# Nanobody substitutions against a xylose isomerase-like TIM barrel protein

The target is a xylose isomerase-like TIM barrel domain-containing protein from Burkholderiales.

Target sequence: MSHKTPWKIGWCGPIDRAADMQAAGLDYIEVQLVPLGLEDDAAFAQAKAQVRELPLPALAMSYLFPHDFRLVGTQVDERRIRSYFDRVVEILALAKARTVVLGSGWTRNVPEGGSRARTEAQFLEALSWCADALKGGGTTLVIEPLNRKESNFINSVTEGVALAKKLSRPEVRGLADFYHMHEEDEPLSTLSRNAGWVRHIHLADTGRLNPGTGDYDYPEFMRQLKASGYDGLLSGECGFQGEPMAAMRHSLAFLRSFDL

Starting nanobody, numbered sequentially along the chain: EVQLQASGGGLVQAGGSLRLSCAASRSLLDLLPMGWYRQAPGKQRELVASIFDSGIKNYPDSVKGRFAISRDNAENTVYLQMNSLKPEDTAVYYCNTRDYDFDNFWGQGTQVTVSS

Predicted structure:
Amino acid sequence: MSHKTPWKIGWCGPIDRAADMQAAGLDYIEVQLVPLGLEDDAAFAQAKAQVRELPLPALAMSYLFPHDFRLVGTQVDERRIRSYFDRVVEILALAKARTVVLGSGWTRNVPEGGSRARTEAQFLEALSWCADALKGGGTTLVIEPLNRKESNFINSVTEGVALAKKLSRPEVRGLADFYHMHEEDEPLSTLSRNAGWVRHIHLADTGRLNPGTGDYDYPEFMRQLKASGYDGLLSGECGFQGEPMAAMRHSLAFLRSFDL
Amino acid sequence: EVQLQASGGGLVQAGGSLRLSCAASRSLLDLLPMGWYRQAPGKQRELVASIFDSGIKNYPDSVKGRFAISRDNAENTVYLQMNSLKPEDTAVYYCNTRDYDFDNFWGQGTQVTVSS
């Protein structure tokens, strides 16, 4: 028997795709931050104007840090990270975003020959800088685990939640990404076992295509989400089978079928 | 919107080496992992190497230790060094990337033929 839930369904993409996502019937856009170029003063001003004019709520944001940022290792630039993240916080506040996603695997990999313990300590310190900037603003930073083909640090929902618990800041929680869970053979019961600590969901299907096009176990995934009491955002983070608009409509109908 | 130009194929005797190049029309920093795939006649296209901007590299067992992928961000080029070539490595080799919208971009193939 289906359980009706208040999940909002959106999609990851560049800010200029919001009108297409609205036309597809999505509830929100998950805006990619790096393409906004927030370190440049003119681009930052333009990004603020774009957010004010969005036709669809930007309830989430992802693609957080530029590729030359490091949160761990020997090239950590605290001043640059804090200055950049302060601008991100302004964007989040304008959008009234609920979550900001920290994937950005290039920033957090254990260096060759490096210590996992030192990497963890540096990562937690960087998270504390982000949590300080987010304090009082209503946005939660969510740690995205990545499969081992892409990153060697934080490879499961359980690991990401463990770091959020260790940091013990209300501004930082975990994220579950169905694609990465699938690639790691992570049990879907991890969702209910981490109830209350997962604040954002990324979705895909076979071949990292849109939900409903493959053989991912969506019935079990949704059952575990309901069992966990999850009531937040579900974002597609994937390619499209066929035309993007039709694919988004197909996935929306598919995901809504679990609401009834 | 991303154009990939693959080159460096040719005919080589078994045990020999070749180096393939894949030049991108955009900065490699704006793209997801770069990869090399191959397709022999009548077979499915298969991954033979990939490299993320983090430096993480992936290889299937069939080429591990013989093939090495590398990238040059200044030249927007990814390389595949192929050593100890075998006749079963004969295929058309393609480079591939995705953008952050997960659209796939494929280069034109370059033929590698390994004679006994």
């Amino acid at each position: 028997m289906s359980h009706k839930t208040p999940w909002k369904i959106g999609w990851c993409g560049p800010i200029d795709r919001a009108a297409d996502m609205q036309a597809a019937g999505l509830d929100y856009i998950e805006v990619q931050l790096v393409p906004l170029g927030l370190e440049d003063d003119a681009a930052f001003a333009q990004a603020k104007a774009q957010v004010r004019e969005l036709p669809l709520p930007a309830l989430a944001m992802s693609y957080l840090f530029p590729h030359d940022f490091r949160l761990v290792g020997t090239q950590v630039d605290e001043r640059r990270i804090r200055s950049y993240f302060d601008r991100v916080v302004e964007i989040l506040a304008l959008a009234k975003a609920r979550t900001v996603v920290l994937g950005s695997g290039w920033t957090r990999n254990v260096p060759e020959g490096g210590s996992r313990a030192r990497t963890e300590a540096q990562f937690l310190e960087a998270l504390s800088w982000c949590a300080d900037a987010l304090k009082g603003g209503g946005t939660t930073l969510v740690i995205e685990p990545l499969n081992r083909k892409e990153s060697n640090f934080i490879n499961s929902v359980t690991e990401g939640v463990a770091l959020a618990k260790k940091l013990s800041r209300p501004e930082v929680r975990g994220l579950a990404d169905f694609y990465h869970m699938h690639e790691e053979d992570e049990p879907l019961s991890t969702l209910s076992r981490n109830a209350g600590w997962v604040r954002h969901i990324h979705l895909a299907d076979t071949g990292r295509l849109n939900p409903g096009t493959g053989d991912y176990d969506y019935p079990e995934f949704m059952r575990q989400l309901k069992a966990s009491g999850y009531d937040g955002l579900l974002s597609g983070e994937c390619g499209f089978q066929g035309e993007p608009m039709a694919a988004m409509r197909h996935s929306l109908a598919f995901l809504r079928s679990f609401d009834l | 919107e991303v154009q990939l130009q693959a080159s460096g194929g040719g005919l080589v005797q078994a045990g020999g080496s070749l180096r393939l190049s894949c030049a991108a029309s955009r900065s490699l920093l704006d793209l997801l992992p770069m990869g090399w795939y191959r397709q022999a006649p009548g077979k499915q296209r298969e991954l033979v190497a990939s490299i993320f901007d983090s430096g993480i590299k992936n290889y299937p067992d069939s080429v591990k230790g013989r093939f090495a992928i590398s990238r040059d961000n200044a030249e927007n080029t990814v390389y595949l060094q192929m050593n100890s070539l075998k006749p079963e490595d004969t295929a058309v080799y393609y480079c591939n990337t995705r953008d952050y919208d997960f659209d796939n971009f494929w280069g034109q193939g370059t033929q590698v033929t390994v004679s006994s």

All structures here are predicted, and every statement about binding is computed from their interfaces rather than measured.

## CDR1 and CDR3

The first mutant, p.Leu29Tyr in the nanobody's CDR1, is a better predicted binder than the starting design. Leu29 meets the target's His67 only through a hydrogen bond from its own backbone. Tyr29 retains that bond and also lays its side chain against the histidine, which probably outweighs the contact lost between the binder's Ile56 and the target's Ser151. This mutant becomes the template, the best design so far, on which further substitutions are made and judged.

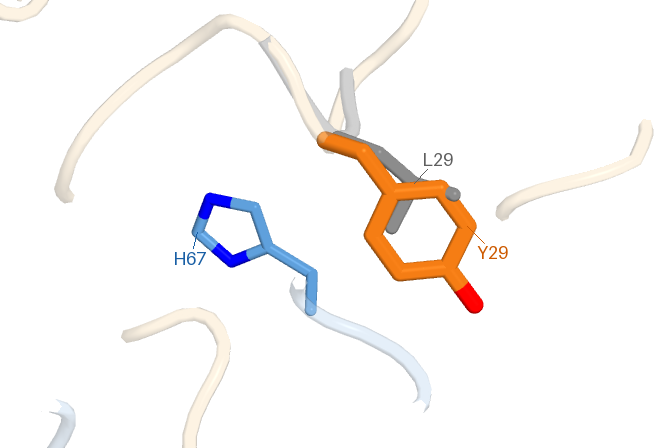
The p.Leu29Tyr substitution beside His67, with the old side chain in gray, the new one in orange and the target in blue. The close-ups each come from a single predicted structure, whose polar contacts are dashed; only those that persist from model to model count as bonds in the text.

In CDR3, p.Asp101Leu is predicted to be beneficial. Aspartate forms a salt bridge with the target's Arg17, whereas leucine rests against both Arg17 and Pro14. Elsewhere, the binder's Ile56 regains Ser151, and its Tyr100 loses a hydrogen bond to the target's His67. Exposed salt bridges compete with water, so covering the nonpolar proline ring may be worth more than the ion pair. Leu101 joins the template.

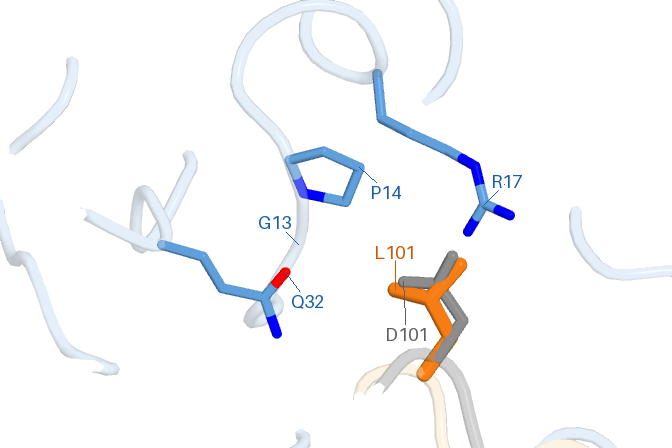
The p.Asp101Leu substitution with target residues Pro14, Arg17 and Gln32.

Next door, p.Phe102Thr gives a much poorer predicted binder. Phe102 lies against the target's Arg208, Glu237, Cys238 and Gly239, but with threonine the complex cannot be modelled reliably. A small, polar side chain presumably cannot cover this stretch of loop surface as a phenyl ring does.

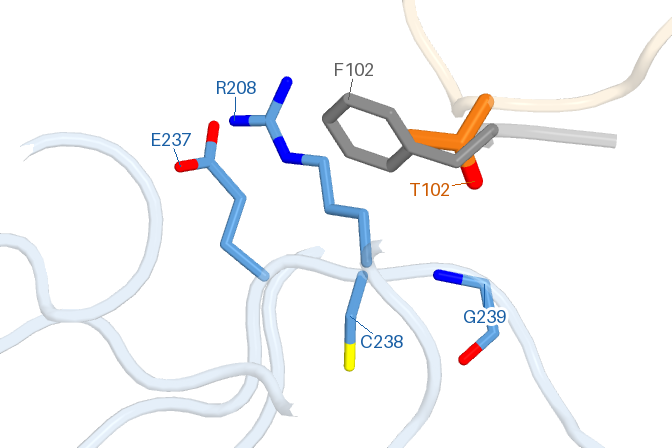
The p.Phe102Thr substitution with target residues Arg208, Glu237, Cys238 and Gly239.

## The faces of CDR2 and CDR3

The CDR2 substitution p.Phe52Pro is predicted to be strongly deleterious. The template's phenylalanine sits against the target's Lys149 and Glu150, whose side chains offer nonpolar methylene groups beneath their charged tips. The proline mutant has no dependable binding geometry, perhaps because proline both removes the aromatic surface and constrains the backbone.

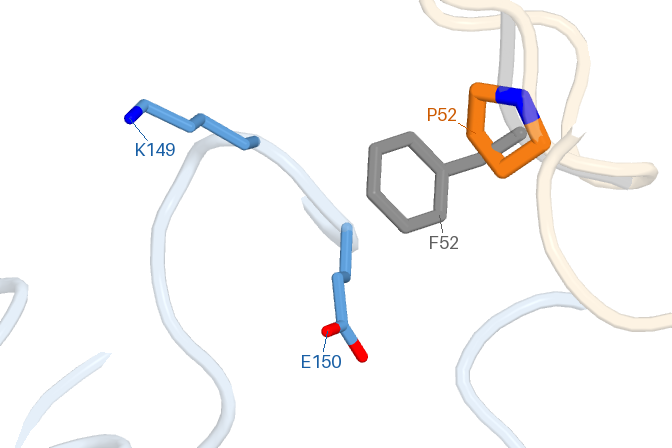
The p.Phe52Pro substitution with target residues Lys149 and Glu150.

Back in CDR3, p.Leu101Arg is a poorer predicted binder. Arginine preserves leucine's contact with the target's Pro14 and adds a salt bridge to Asp16, but it also brings a positive charge close to Arg17. Repulsion in place of packing there may cost more than the new ion pair returns.

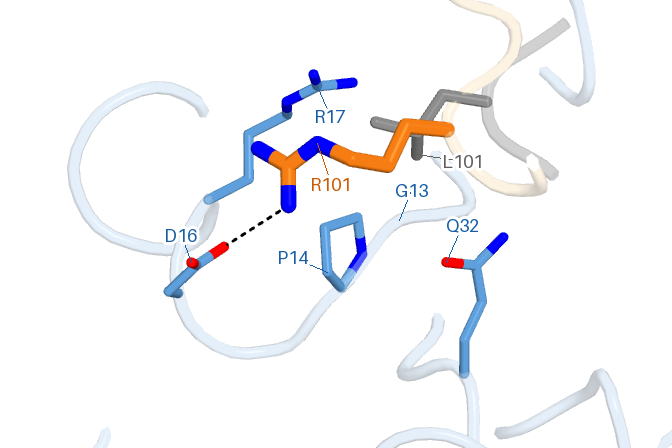
The p.Leu101Arg substitution with target residues Pro14, Asp16 and Arg17.

Enlarging the adjacent ring with p.Tyr100Trp is predicted to be highly deleterious. The binder's Tyr100 nestles among the target's Gln32, Pro35 and Tyr63, and its backbone hydrogen-bonds to Gln32. Tryptophan keeps the backbone bond and the Tyr63 contact, adds a hydrogen bond to Tyr63 and reaches the target's Trp106, but no longer packs against Gln32 or Pro35. The indole may suit this space less well, although the exchange of contacts hardly explains so large a penalty.

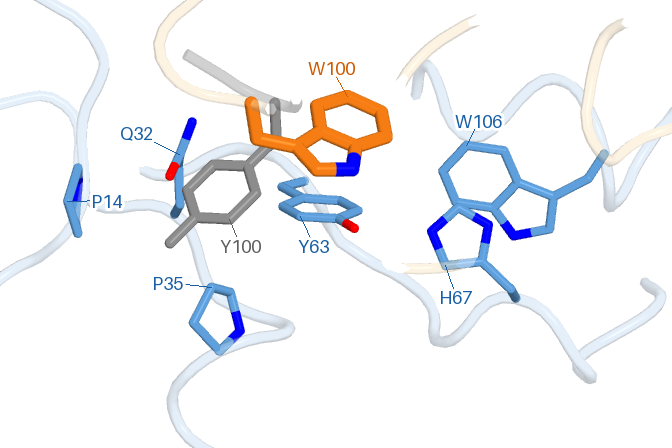
The p.Tyr100Trp substitution with target residues Gln32, Pro35, Tyr63 and Trp106.

With p.Leu101Ile, the nanobody is a far poorer predicted binder. Leucine's fit against the target's Pro14 and Arg17 gives way to a complex that cannot be placed with confidence. Since the two residues are isomers, shape is the likely cause: isoleucine branches nearer the backbone and could crowd its own loop.

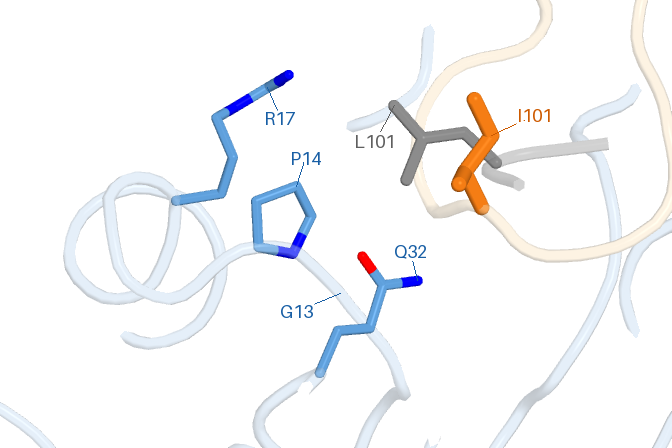
The p.Leu101Ile substitution with target residues Pro14, Arg17 and Gln32.

## Around the target's Glu150, Lys149 and Pro14

In CDR1, p.Leu32Met is predicted to be neutral. The binder's Leu32 has no consistent partner on the target, and methionine only grazes Glu150 and Arg208, apparently too lightly to matter. The template keeps leucine.

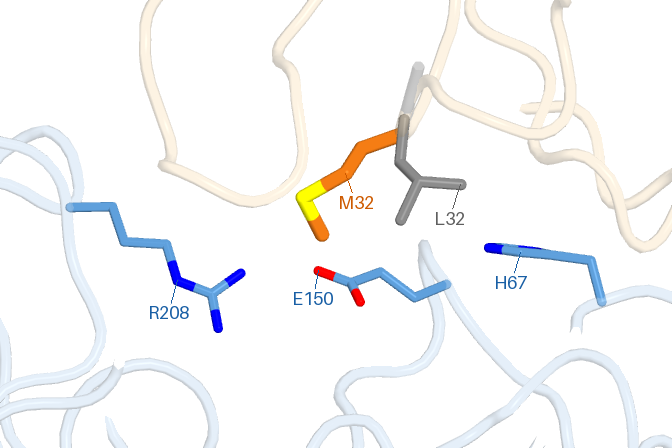
The p.Leu32Met substitution with target residues His67, Glu150 and Arg208.

The CDR2 mutant p.Phe52Met is a poorer predicted binder. Methionine still lies against the target's Glu150 but loses the Lys149 contact that phenylalanine makes. A narrow, flexible chain seems less able than a flat ring to span both residues.

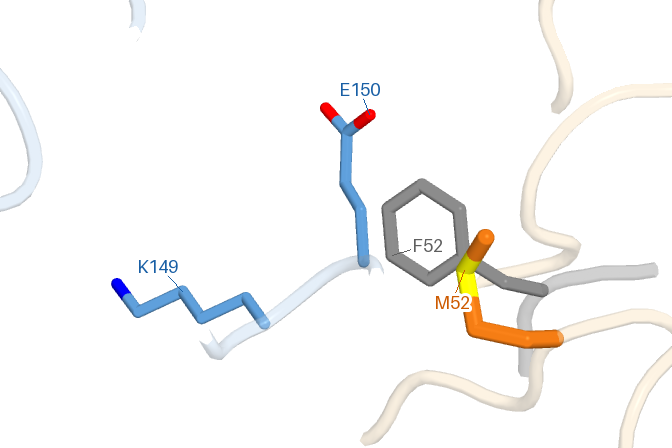
The p.Phe52Met substitution with target residues Lys149 and Glu150.

Further along CDR2, p.Asn58Tyr is predicted to be deleterious. Asn58 both packs against the target's Lys149 and hydrogen-bonds to its backbone, while tyrosine keeps only the packing. The effects spread: the binder's Tyr29 loses both contacts with His67, its Ile56 moves from Ser151 to Asn109, and its Arg98 approaches the like-charged Arg208 of the target. The small amide may therefore help to position the whole nanobody.

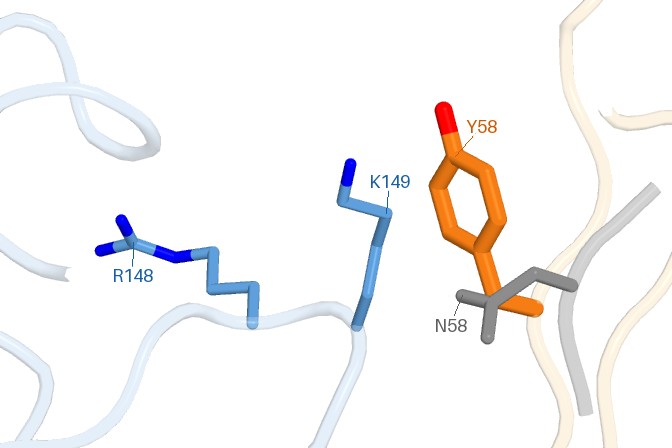
The p.Asn58Tyr substitution with target residues Arg148 and Lys149.

At the same position, p.Asn58Lys yields a much poorer predicted binder. Asparagine's hold on the target's Lys149 is lost, and no trustworthy arrangement of the complex emerges. Lysine is probably too long to reproduce the bond to the backbone, and it would introduce positive charge near the target's Arg148 and Lys149.

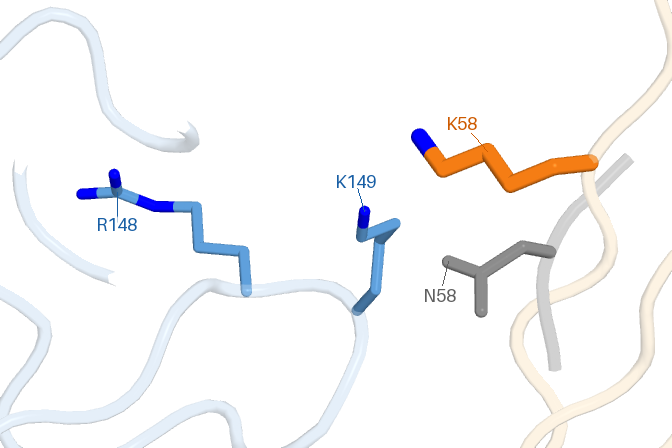
The p.Asn58Lys substitution with target residues Arg148 and Lys149.

Shortening the CDR1 side chain with p.Leu32Val is predicted to be neutral. Neither leucine nor valine makes lasting contact with the target, so there seems little to gain or lose, and the template is unchanged.

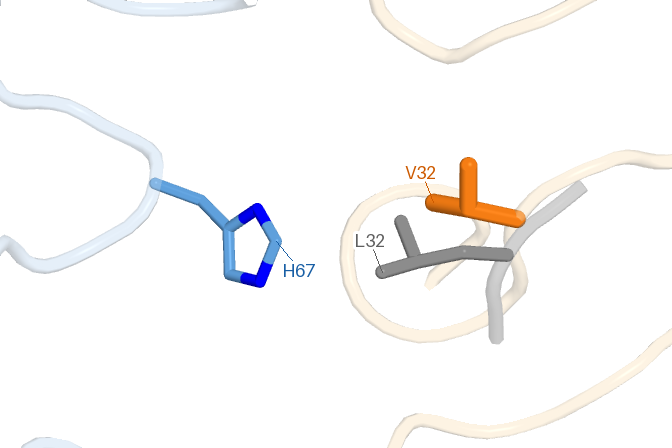
The p.Leu32Val substitution with target residue His67.

The CDR3 mutant p.Leu101Tyr is a poorer predicted binder. Tyrosine maintains the contact with the target's Pro14 but gives up leucine's packing against Arg17. Taken with aspartate, arginine and isoleucine, this suggests that the site favors leucine's particular shape, rather than bulk or hydrophobicity in general.

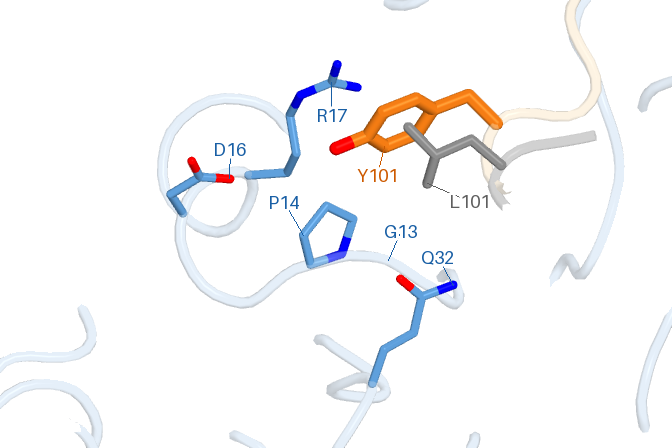
The p.Leu101Tyr substitution with target residues Pro14, Asp16 and Arg17.

## The end of CDR1 and the neighboring CDR2

The substitution p.Pro33Val, in CDR1, is predicted to be strongly beneficial. Neither residue touches the target consistently. Elsewhere, the binder's Ile56 gains packing against the target's Glu150, and its Asp53 loses a hydrogen bond to His67. These shifts do not account for so large a gain; releasing proline's backbone constraint may let the binding loops settle more favorably. Val33 is carried into the template.

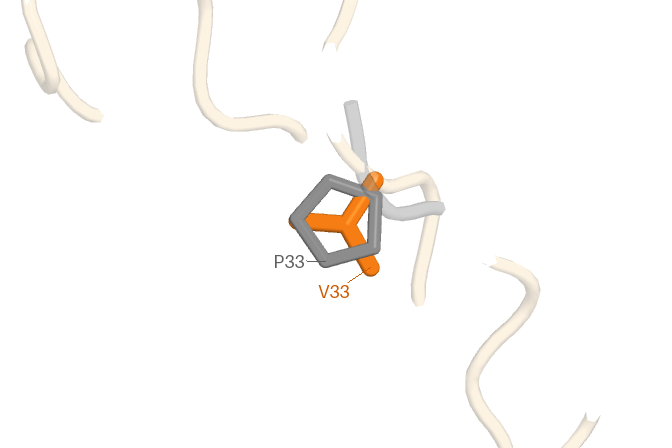
The p.Pro33Val substitution, with no target residue near enough to be drawn.

One residue along, p.Met34Leu is predicted to be neutral. Both side chains stay clear of steady contact with the target, and the nanobody seems to tolerate this conservative hydrophobic exchange. Met34 is retained.

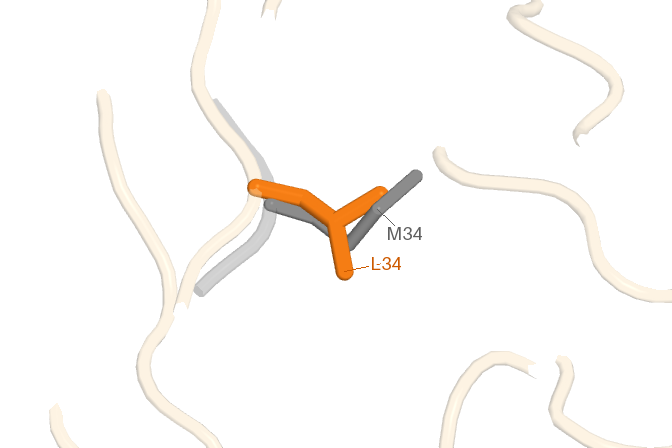
The p.Met34Leu substitution, with no target residue near enough to be drawn.

In CDR2, p.Phe52Asn makes a poorer predicted binder. Asparagine trades the ring's packing on the target's Lys149 and Glu150 for a hydrogen bond to the Glu150 backbone. The binder's Ser54 loses its own bond to that backbone and engages the target's Trp106 instead, while Ile56 loses contact with Asn152. The new bond thus appears merely to replace an existing one, leaving the missing aromatic surface uncompensated.

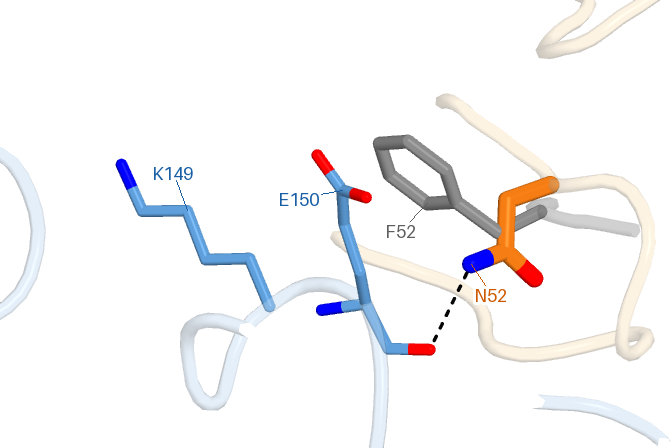
The p.Phe52Asn substitution with target residues Lys149 and Glu150.

The CDR1 substitution p.Leu32Tyr is predicted to be neutral. In this template Leu32 only brushes the target's Glu150 and Arg208, whereas tyrosine hydrogen-bonds to both and packs against Glu150. The binder's Ile56, however, loses its contact with Asn152. That loss, together with the cost of stripping water from charged groups, may offset the new bonds, and the substitution is not adopted.

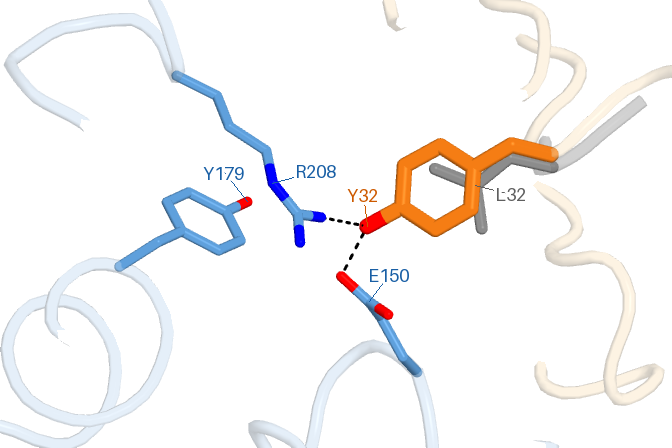
The p.Leu32Tyr substitution with target residues Glu150, Tyr179 and Arg208.

## The complete interface

The best design combines p.Leu29Tyr, p.Pro33Val and p.Asp101Leu. It is a far better predicted binder than the starting nanobody, and its interface is modelled with confidence.

Final sequence: EVQLQASGGGLVQAGGSLRLSCAASRSLYDLLVMGWYRQAPGKQRELVASIFDSGIKNYPDSVKGRFAISRDNAENTVYLQMNSLKPEDTAVYYCNTRDYLFDNFWGQGTQVTVSS

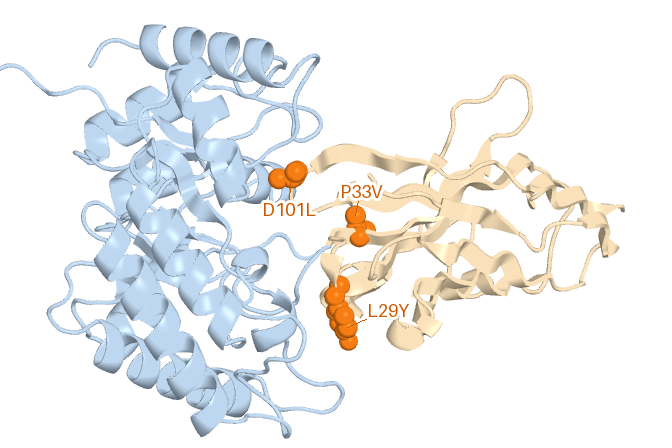
The whole final complex, with the target in pale blue, the binder in pale orange and the side chains that differ from the start as orange spheres.

On CDR3, the predictions favor Tyr100 against the target's Tyr63 and His67, with its backbone bonded to Gln32, leucine at 101 over Pro14, and a phenyl ring at 102 against Arg208, Glu237 and Cys238. On CDR2, they favor Phe52 across the target's Lys149 and Glu150, and a short amide at 58 that bonds to the Lys149 backbone. The binder's Asp53, Ser54, Ile56 and Arg98 also meet the target, but their side-chain preferences are untested. On CDR1, tyrosine is preferred to leucine at 29, beside the target's His67, and valine to proline at 33, probably for conformational reasons. Binder positions 32 and 34 are indifferent to the substitutions tried.

The predictions argue against replacing Phe52, shrinking Phe102 to threonine, enlarging Tyr100 to tryptophan, lengthening Asn58, or putting charged, aromatic or β-branched residues at 101. Overall, they favor well-fitted packing against this target over extra hydrogen bonds or salt bridges gained at its expense.